Designing a minibinder against bacterioferritin

The target is bacterioferritin.

Target sequence: MSTIKVSAQLLDLLNKAIAREIQVTIQYMWQHVQWSGVKGFAVQDELKKIAITEMKHAEAIAERLFYLGGTPTTKPEPIFVGETLKEMIAQDTKDEEGAVKLYRQIIDIARKEGDETTNRLFRQILQDEEDHHDTFTSLLEEI

Starting binder: MKKEKLPPWMFEVLINILDIMGKHGIAGSKEVEKMIEKLEKNSDNPENLWHTFEELFEFLEDMMKEKEQ

Modelled complex:
Amino acid sequence: MSTIKVSAQLLDLLNKAIAREIQVTIQYMWQHVQWSGVKGFAVQDELKKIAITEMKHAEAIAERLFYLGGTPTTKPEPIFVGETLKEMIAQDTKDEEGAVKLYRQIIDIARKEGDETTNRLFRQILQDEEDHHDTFTSLLEEI
Amino acid sequence: MKKEKLPPWMFEVLINILDIMGKHGIAGSKEVEKMIEKLEKNSDNPENLWHTFEELFEFLEDMMKEKEQ
């Protein structure tokens, strides 16, 4: 039968989430390769793991948006390439804070509109972003 | 609608990743062209595109190692 109907606001927010996920996938992948080798050893592994997770998020959200009748964006939000490790991790922390706020908004709207699948998806994604934020905050305190 | 439409989406995302990395000098233009050709061959299969994404990390790591020599 027909798919559920959700607001244009929710569809737009899902696309903002996709653009943000693509952004941080590229940003964390870049940081990973830039800090490859001995001097970036512990940080590079975390960046790679998180980048892979963010690409999985982008795909899951795009699949959901497509199911809802939207058109998933392929364009990232602006990436940030800092000059120092501290600048990079500080930006990553801010990006994760932004994601936590955005995803809480999406969770609330999806619940209000009866979109239980989007709500469940973003609760799972939100848990990952809170973990990422904790990781970056801890790294920032040590560097 | 039965056809998967994400393969075009993922293909374009991977192209965007490669373009950005190439513009910033992480990968040489010849190597980027090879990876684009691989993506084009696999553009109709989501599982092959995911495999290519995972290989992209190794590709970029190798390019950075060559520069550090």
């Amino acid at each position: 039968m027909s798919t559920i109907k959700v607001s244009a606001q929710l569809l737009d927010l899902l696309n903002k989430a996709i653009a943000r996920e693509i952004q941080v996938t590229i940003q964390y992948m870049w940081q990973h390769v830039q800090w490859s080798g001995v001097k970036g050893f512990a940080v590079q592994d975390e960046l790679k793991k998180i980048a892979i997770t963010e690409m999985k998020h982008a795909e899951a959200i795009a699949e959901r948006l497509f199911y809802l009748g939207g058109t998933p964006t392929t364009k990232p939000e602006p990436i940030f390439v800092g000059e120092t490790l501290k600048e990079m991790i500080a930006q990553d922390t801010k990006d994760e804070e932004g994601a936590v706020k955005l995803y809480r908004q999406i969770i609330d709207i999806a619940r209000k509109e009866g979109d239980e699948t989007t709500n469940r998806l973003f609760r799972q994604i939100l848990q990952d972003e809170e973990d990422h934020h904790d990781t970056f905050t801890s790294l920032l305190e040590e560097i | 609608m039965k056809k998967e439409k994400l393969p075009p989406w993922m293909f374009e995302v991977l192209i965007n990743i490669l373009d950005i990395m190439g513009k910033h000098g992480i990968a040489g233009s010849k190597e980027v062209e090879k990876m684009i050709e691989k993506l084009e061959k696999n553009s109709d299969n989501p599982e092959n595109l995911w495999h290519t994404f995972e290989e992209l990390f190794e590709f970029l790591e190798d390019m950075m190692k060559e520069k550090e020599q």

All structures and effects on binding described here are computed predictions, not laboratory measurements.

1. The first step is Ile26Gly/Glu61Lys/Glu68Arg. Binder Ile26, in a loop, rests on target Trp30. On binder helix 3, Glu61 hydrogen-bonds to target His32 and pairs with target Lys48, while Glu68 grazes target Ser36. The modelled interaction gets much weaker, so the starting design remains the incumbent. Gly26 loses the Trp30 contact, and Lys61 only leans on target Val33. Lost packing and a reversed charge near Lys48 probably both hurt.

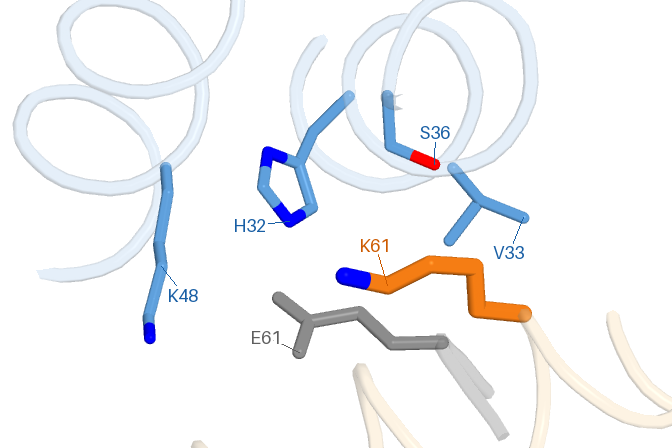
Glu61Lys, with the old side chain gray, the new one orange, and target His32, Val33, Ser36 and Lys48 blue. Here and below, any dashes link polar atoms that lie close in one sampled model; a bond that most other predictions lack is treated as absent in the text.

2. Lys5Gly/Met10Arg/Met21Ser replaces a loop lysine that skims target Phe66 and two helix 1 methionines, Met10 against target Met55 and Met21 against target Met29 and Trp30. The result is a poorer predicted binder. Arg10 forms salt bridges with target Glu59 and Glu63, but Ser21 hardly reaches its partners. The new charge pairs may not make up for uncovering that hydrophobic patch.

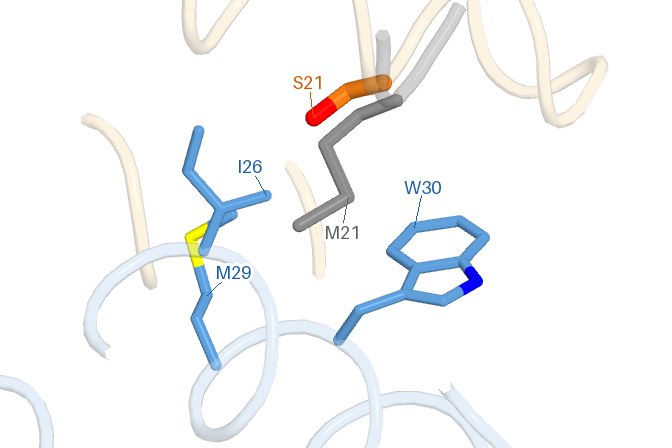
Met21Ser beside target Ile26, Met29 and Trp30.

3. Next is Leu6Tyr/Met10Gln/Glu68Asp. Binder loop residue Leu6 lies against target Ala62 and Glu63, Met10 against target Met55, and Glu68 near target Ser36. The combination is computed to be strongly unfavorable. Tyr6 meets target Glu59 and Glu63, Gln10 hydrogen-bonds to Glu59, and Asp68 stays peripheral. A bulky ring at 6 and lost nonpolar contact at 10 are plausible causes.

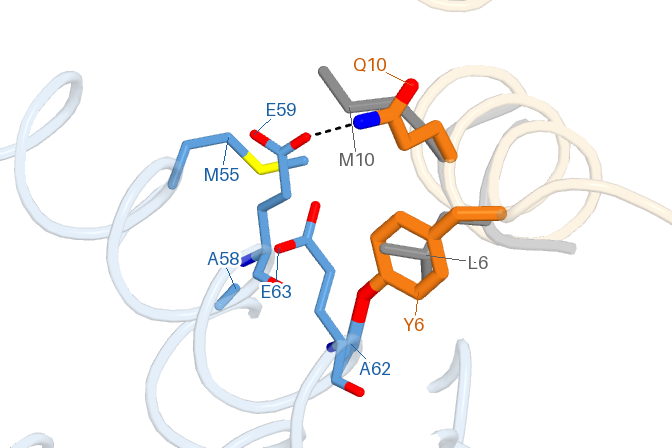
Leu6Tyr/Met10Gln with target Met55, Glu59, Ala62 and Glu63.

4. Leu6Phe/Leu60Ile alters the loop leucine on target Ala62 and Glu63 and a helix 3 leucine on target Met29 and Val33. The modelled interaction gets weaker. Both new residues keep those partners, and Phe6 adds target Glu59, so the contacts do not explain the loss.

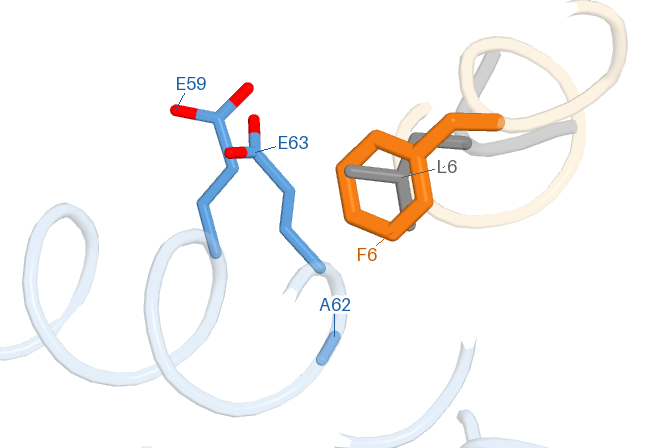
Leu6Phe near target Glu59, Ala62 and Glu63.

5. Met21Phe/Ile26Leu/Glu61Lys changes two binder residues on target Trp30, with Met21 also touching target Met29, plus the glutamate that engages target His32 and Lys48. This is a much poorer predicted binder. Phe21 and Leu26 keep their predecessors' partners, whereas Lys61 loses both the hydrogen bond and the salt bridge. The charge reversal, shared with step 1, is the leading suspect, though it is not isolated.

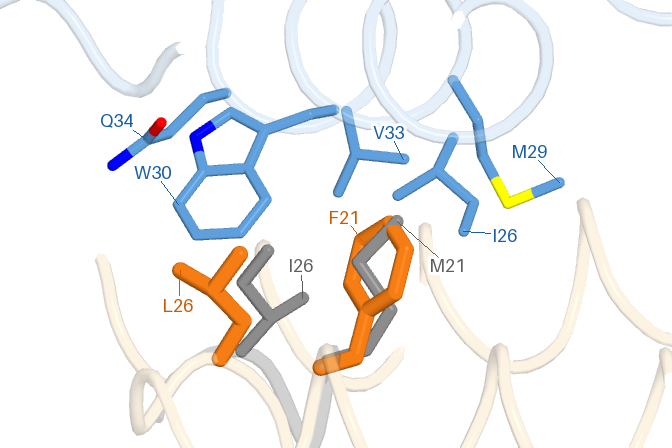
Met21Phe/Ile26Leu with target Ile26, Met29 and Trp30.

6. In Ile20Tyr/Ile26Phe, aromatics replace helix 1 residue Ile20, which touches target Ile26, and the binder's own Ile26, which touches target Trp30. The modelled interaction weakens sharply. Yet both rings reach further, Tyr20 to target Trp30 and Ile79 and Phe26 to target Gln34. Two large rings may crowd Trp30: touching more residues need not mean fitting better.

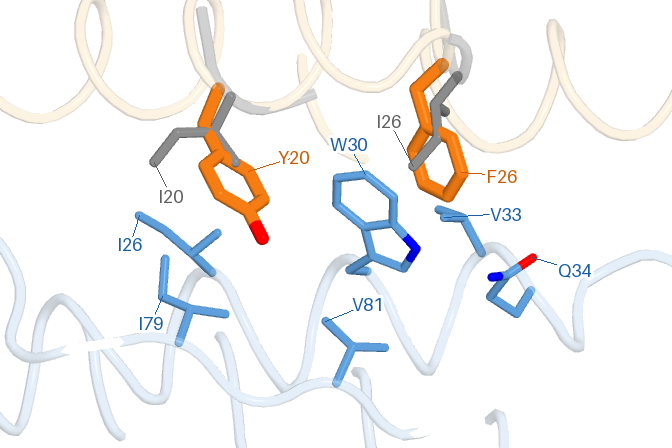
Ile20Tyr/Ile26Phe among target Ile26, Trp30, Gln34 and Ile79.

7. Glu61Ser/Glu68Tyr removes two helix 3 acids, the first bonded to target His32 and Lys48, the second just brushing target Ser36. The pair is computed to be unfavorable. Neither replacement makes more than a glancing contact. Binder Glu58 takes over the salt bridge to Lys48, which suggests that the missing His32 interaction is part of the cost.

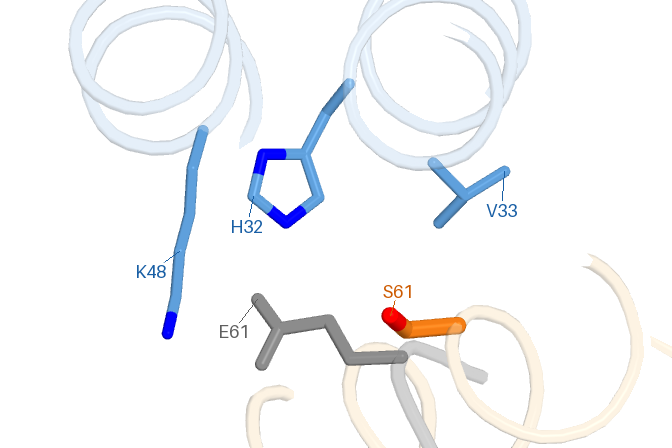
Glu61Ser with target His32, Val33 and Lys48.

8. This step tries Trp9Thr/Ile26Trp. On helix 1, Trp9 nestles among target Ile18, Met55, Ala58, Glu59, Ala62, Pro72 and Thr74 and hydrogen-bonds to the backbone of target Thr73. Binder Ile26 sits on target Trp30. The variant is a far poorer predicted binder, and it cannot be placed reliably on the target. Threonine is probably too small to fill the indole's pocket, although the added bulk at 26 may contribute.

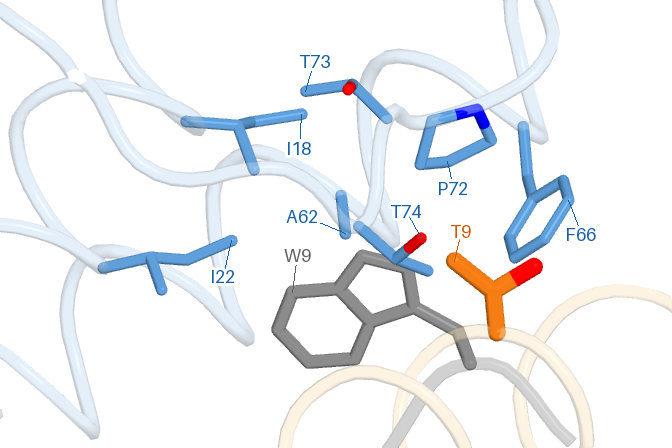
Trp9Thr with target Ile18, Ala62, Pro72, Thr73 and Thr74.

9. Leu6Lys/Trp50Arg introduces two positive charges. Leu6 contacts target Ala62 and Glu63, and Trp50, on helix 3, covers target Met55, Lys56 and Glu59, hydrogen-bonding to the last. The modelled interaction gets weaker. Arg50 pairs with Glu59 and Glu63, but Lys6 finds no lasting partner, and binder Trp9 and Val13 slip off Met55. As in step 2, new salt bridges to these acids seem to bring too little, perhaps because water competes for exposed charges.

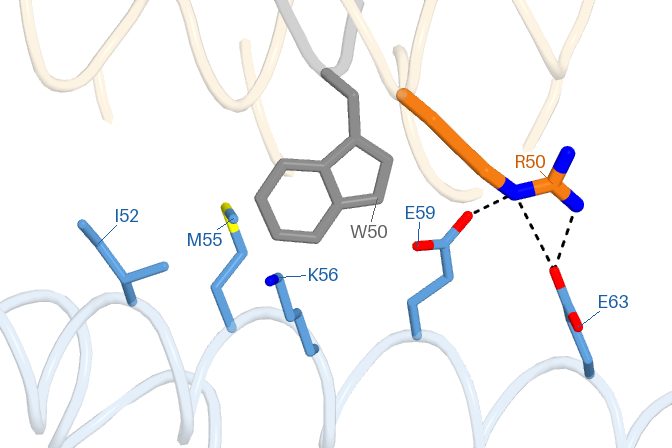
Trp50Arg beside target Met55, Lys56, Glu59 and Glu63.

10. Met21Phe/Phe53Tyr/Glu61Arg follows. Met21 touches target Met29 and Trp30, helix 3 residue Phe53 sits among target Thr25, Met29, Ile52 and Met55, and Glu61 holds target His32 and Lys48. The set is computed to be unfavorable. Phe21 moves to target Ile26, Tyr53 loses Thr25 and Met29, and Arg61 keeps the hydrogen bond without the salt bridge. A hydroxyl in a largely nonpolar site and the reversed charge could each be responsible.

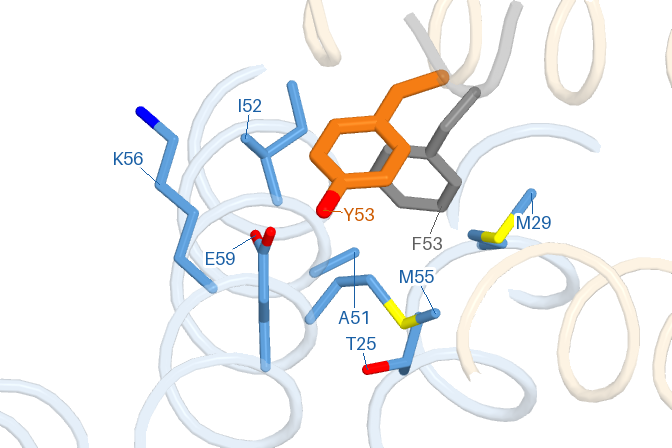
Phe53Tyr with target Thr25, Met29, Ile52 and Met55.

11. Glu12Asp/Phe57Glu/Glu61Leu involves helix 1 residue Glu12, on target Thr74, and helix 3 residue Phe57, surrounded by target Met29, His32, Lys48, Ala51 and Ile52. Glu61 shares His32 and Lys48. The modelled interaction becomes much weaker, with no dependable bound arrangement. Putting a carboxylate in the ring's sheltered site is likely costly, as is removing the polar bonds at 61.

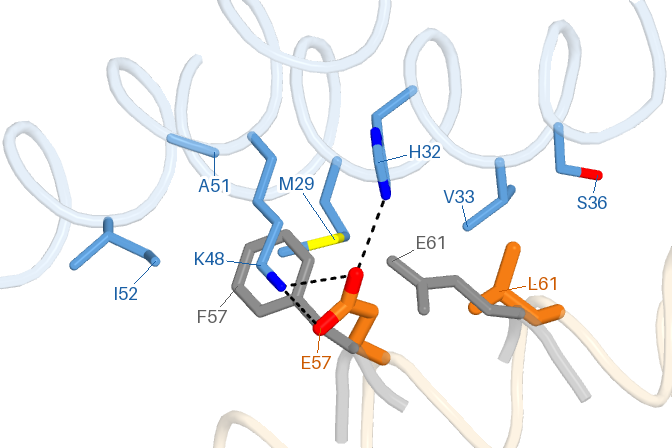
Phe57Glu/Glu61Leu with target Met29, His32, Lys48 and Ile52.

12. Ile17Leu/Phe53Leu/Leu60Val exchanges one hydrophobic residue for another at each site. Ile17, on helix 1, touches target Ile26, while Phe53 and Leu60 flank target Met29 and reach target Met55 and Val33, respectively. The design is a much poorer predicted binder. Its position is too uncertain to read contacts from, but shrinking two side chains and reshaping a third may leave gaps in the center of the interface.

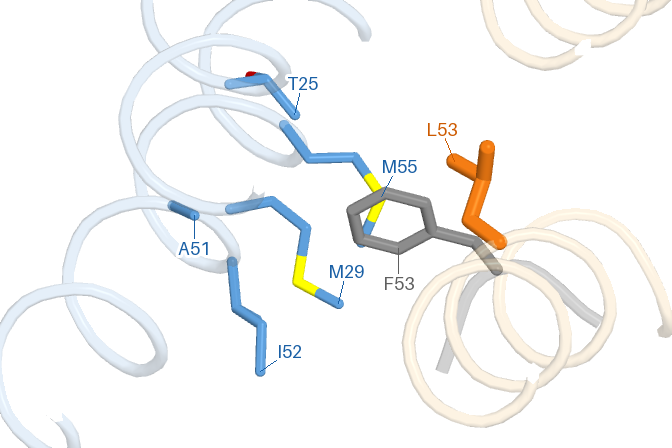
Phe53Leu with target Thr25, Met29, Ile52 and Met55.

13. With Ile26Lys/Phe57Glu/Leu60Phe, the binder changes its loop contact on target Trp30, its ring between target Met29 and Ile52, and its leucine on target Met29 and Val33. The substitutions are computed to be highly unfavorable, and no trustworthy complex emerges. Phe57Glu is common to this step and step 11, which points to the charge at 57 without clearing the other changes.

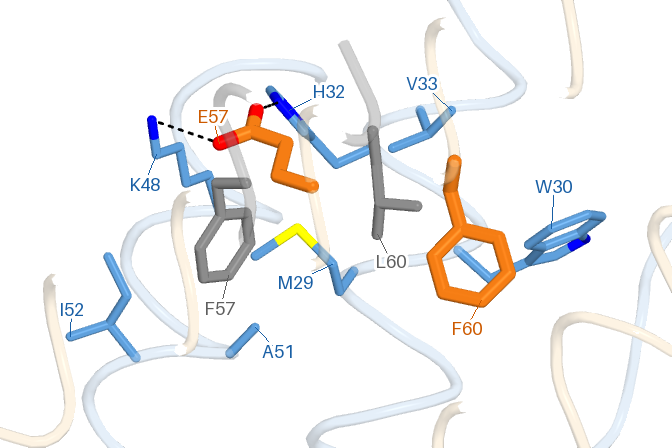
Phe57Glu/Leu60Phe with target Met29, His32, Val33 and Ile52.

14. Glu12Gln/Met21Phe stays within helix 1, where Glu12 touches target Thr74 and Met21 touches target Met29 and Trp30. The modelled interaction gets stronger, and this design becomes the incumbent. The partners are unchanged, so the contacts offer no clear reason. A rigid ring may suit Met29 and Trp30, or losing a negative charge may help. The losses with Phe21 in steps 5 and 10 may therefore stem from the accompanying substitutions.

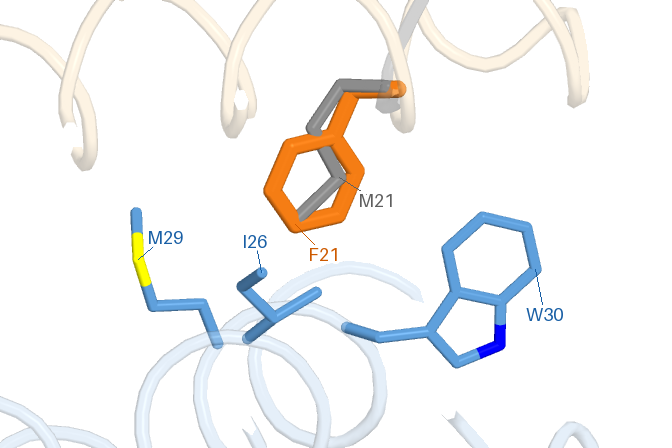
Met21Phe beside target Ile26, Met29 and Trp30.

15. Lys5Ser/Phe53Tyr/Phe57Met is made on the new incumbent. Lys5 skims target Phe66, and the two helix 3 rings share target Met29 and Ile52, among other neighbors. A far poorer predicted binder results. Ser5 remains marginal, Tyr53 keeps only target Thr25 and Met55, and Met57 keeps only Met29. Neither now reaches Ile52, so thinner central packing is the likely cause.

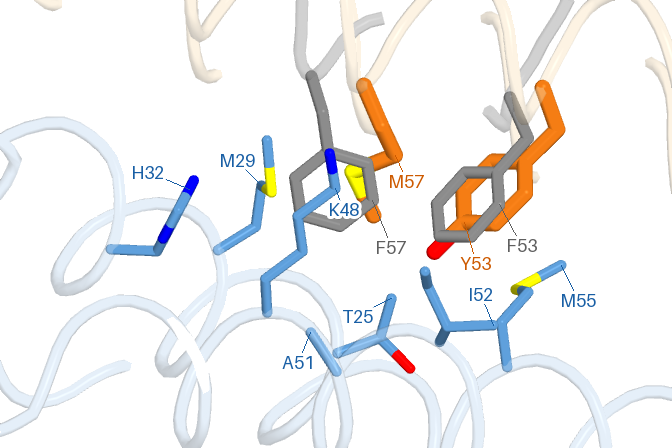
Phe53Tyr/Phe57Met with target Thr25, Met29, Ile52 and Met55.

16. Lys2Leu/Ile26Gly affects two binder loop positions: Lys2 has no stable partner, and Ile26 rests on target Trp30. The pair is computed to be unfavorable. Neither new residue holds a contact with the target. Since position 2 had none to lose, the missing packing on Trp30 is the simpler explanation.

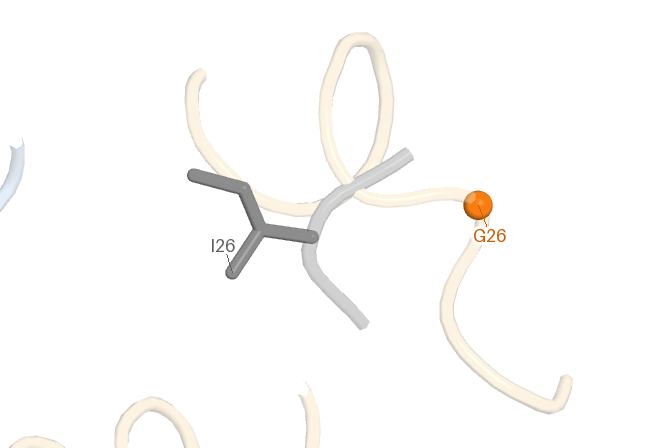
Ile26Gly, with the old binder overlaid on the new pose and no target residue near enough to draw.

17. Leu6Met/Met10Leu/Trp50Val alters three binder residues. In the incumbent, Leu6 touches target Phe66, Met10 touches target Met55, and Trp50 lies across target Met55, Lys56 and Glu59, hydrogen-bonding to that glutamate. This is a better predicted binder and becomes the incumbent. Met6 has no lasting contact, and Leu10 and Val50 only graze the target. However, binder Leu49 now settles on Met55 and Lys56, and binder Ile20 reaches target Pro76. Removing the bulky indole may let the helices seat differently, but no single substitution can be credited.

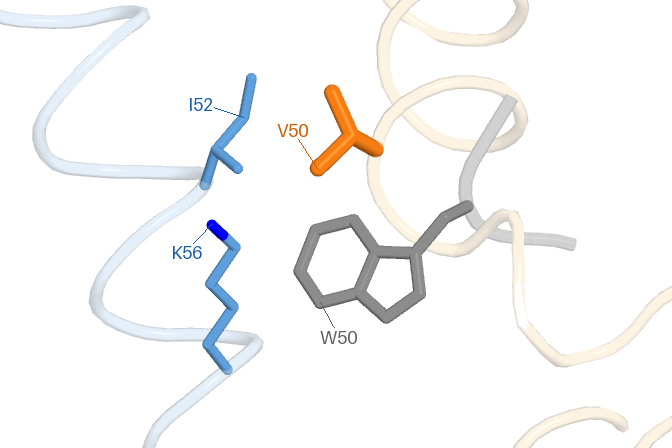
Trp50Val near target Ile52 and Lys56, with the old binder overlaid on the new pose.

The best design overall carries Leu6Met/Met10Leu/Glu12Gln/Met21Phe/Trp50Val, from steps 14 and 17. It is a far better predicted binder than the start, and its interface is modelled with confidence.

Final binder: MKKEKMPPWLFQVLINILDIFGKHGIAGSKEVEKMIEKLEKNSDNPENLVHTFEELFEFLEDMMKEKEQ

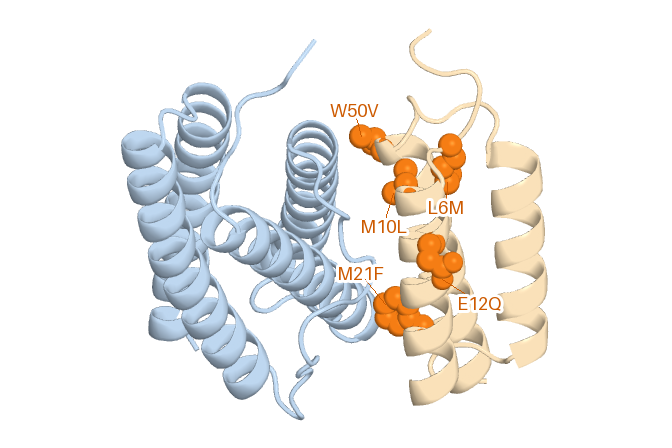
The whole final complex, with the target pale blue, the binder pale orange and the side chains that differ from the start as orange spheres.

For this target, the predictions favor a closely fitted hydrophobic face on binder helices 1 and 3. Binder Trp9 fills the pocket between target Ala62 and Pro72 and bonds to the backbone of target Thr73. Phenylalanines at 21, 53 and 57 surround target Met29. Medium-sized nonpolar residues complete the face: Val13 on target Ile22 and Met55, Ile17 and Ile20 on target Ile26, Leu60 and Met64 on target Val33, and the binder's Ile26 on target Trp30.

At the edges, the favored design hydrogen-bonds through Asn16 to target Thr74 and through Glu61 to target His32. It also keeps an acid by target Lys48, a role that Glu54 ends up filling. Binder positions 6, 10 and 50 do best as a group with nonpolar, nonaromatic side chains, even though these make little direct contact.

Since the substitutions all come in combinations, the warnings are inferences. The predictions argue against shrinking Trp9, replacing Phe53, Phe57, Leu60 or the binder's Ile26, removing or reversing the charge at 61, putting an aromatic ring at 6, and trading hydrophobic residues for arginines that pair with target Glu59 and Glu63.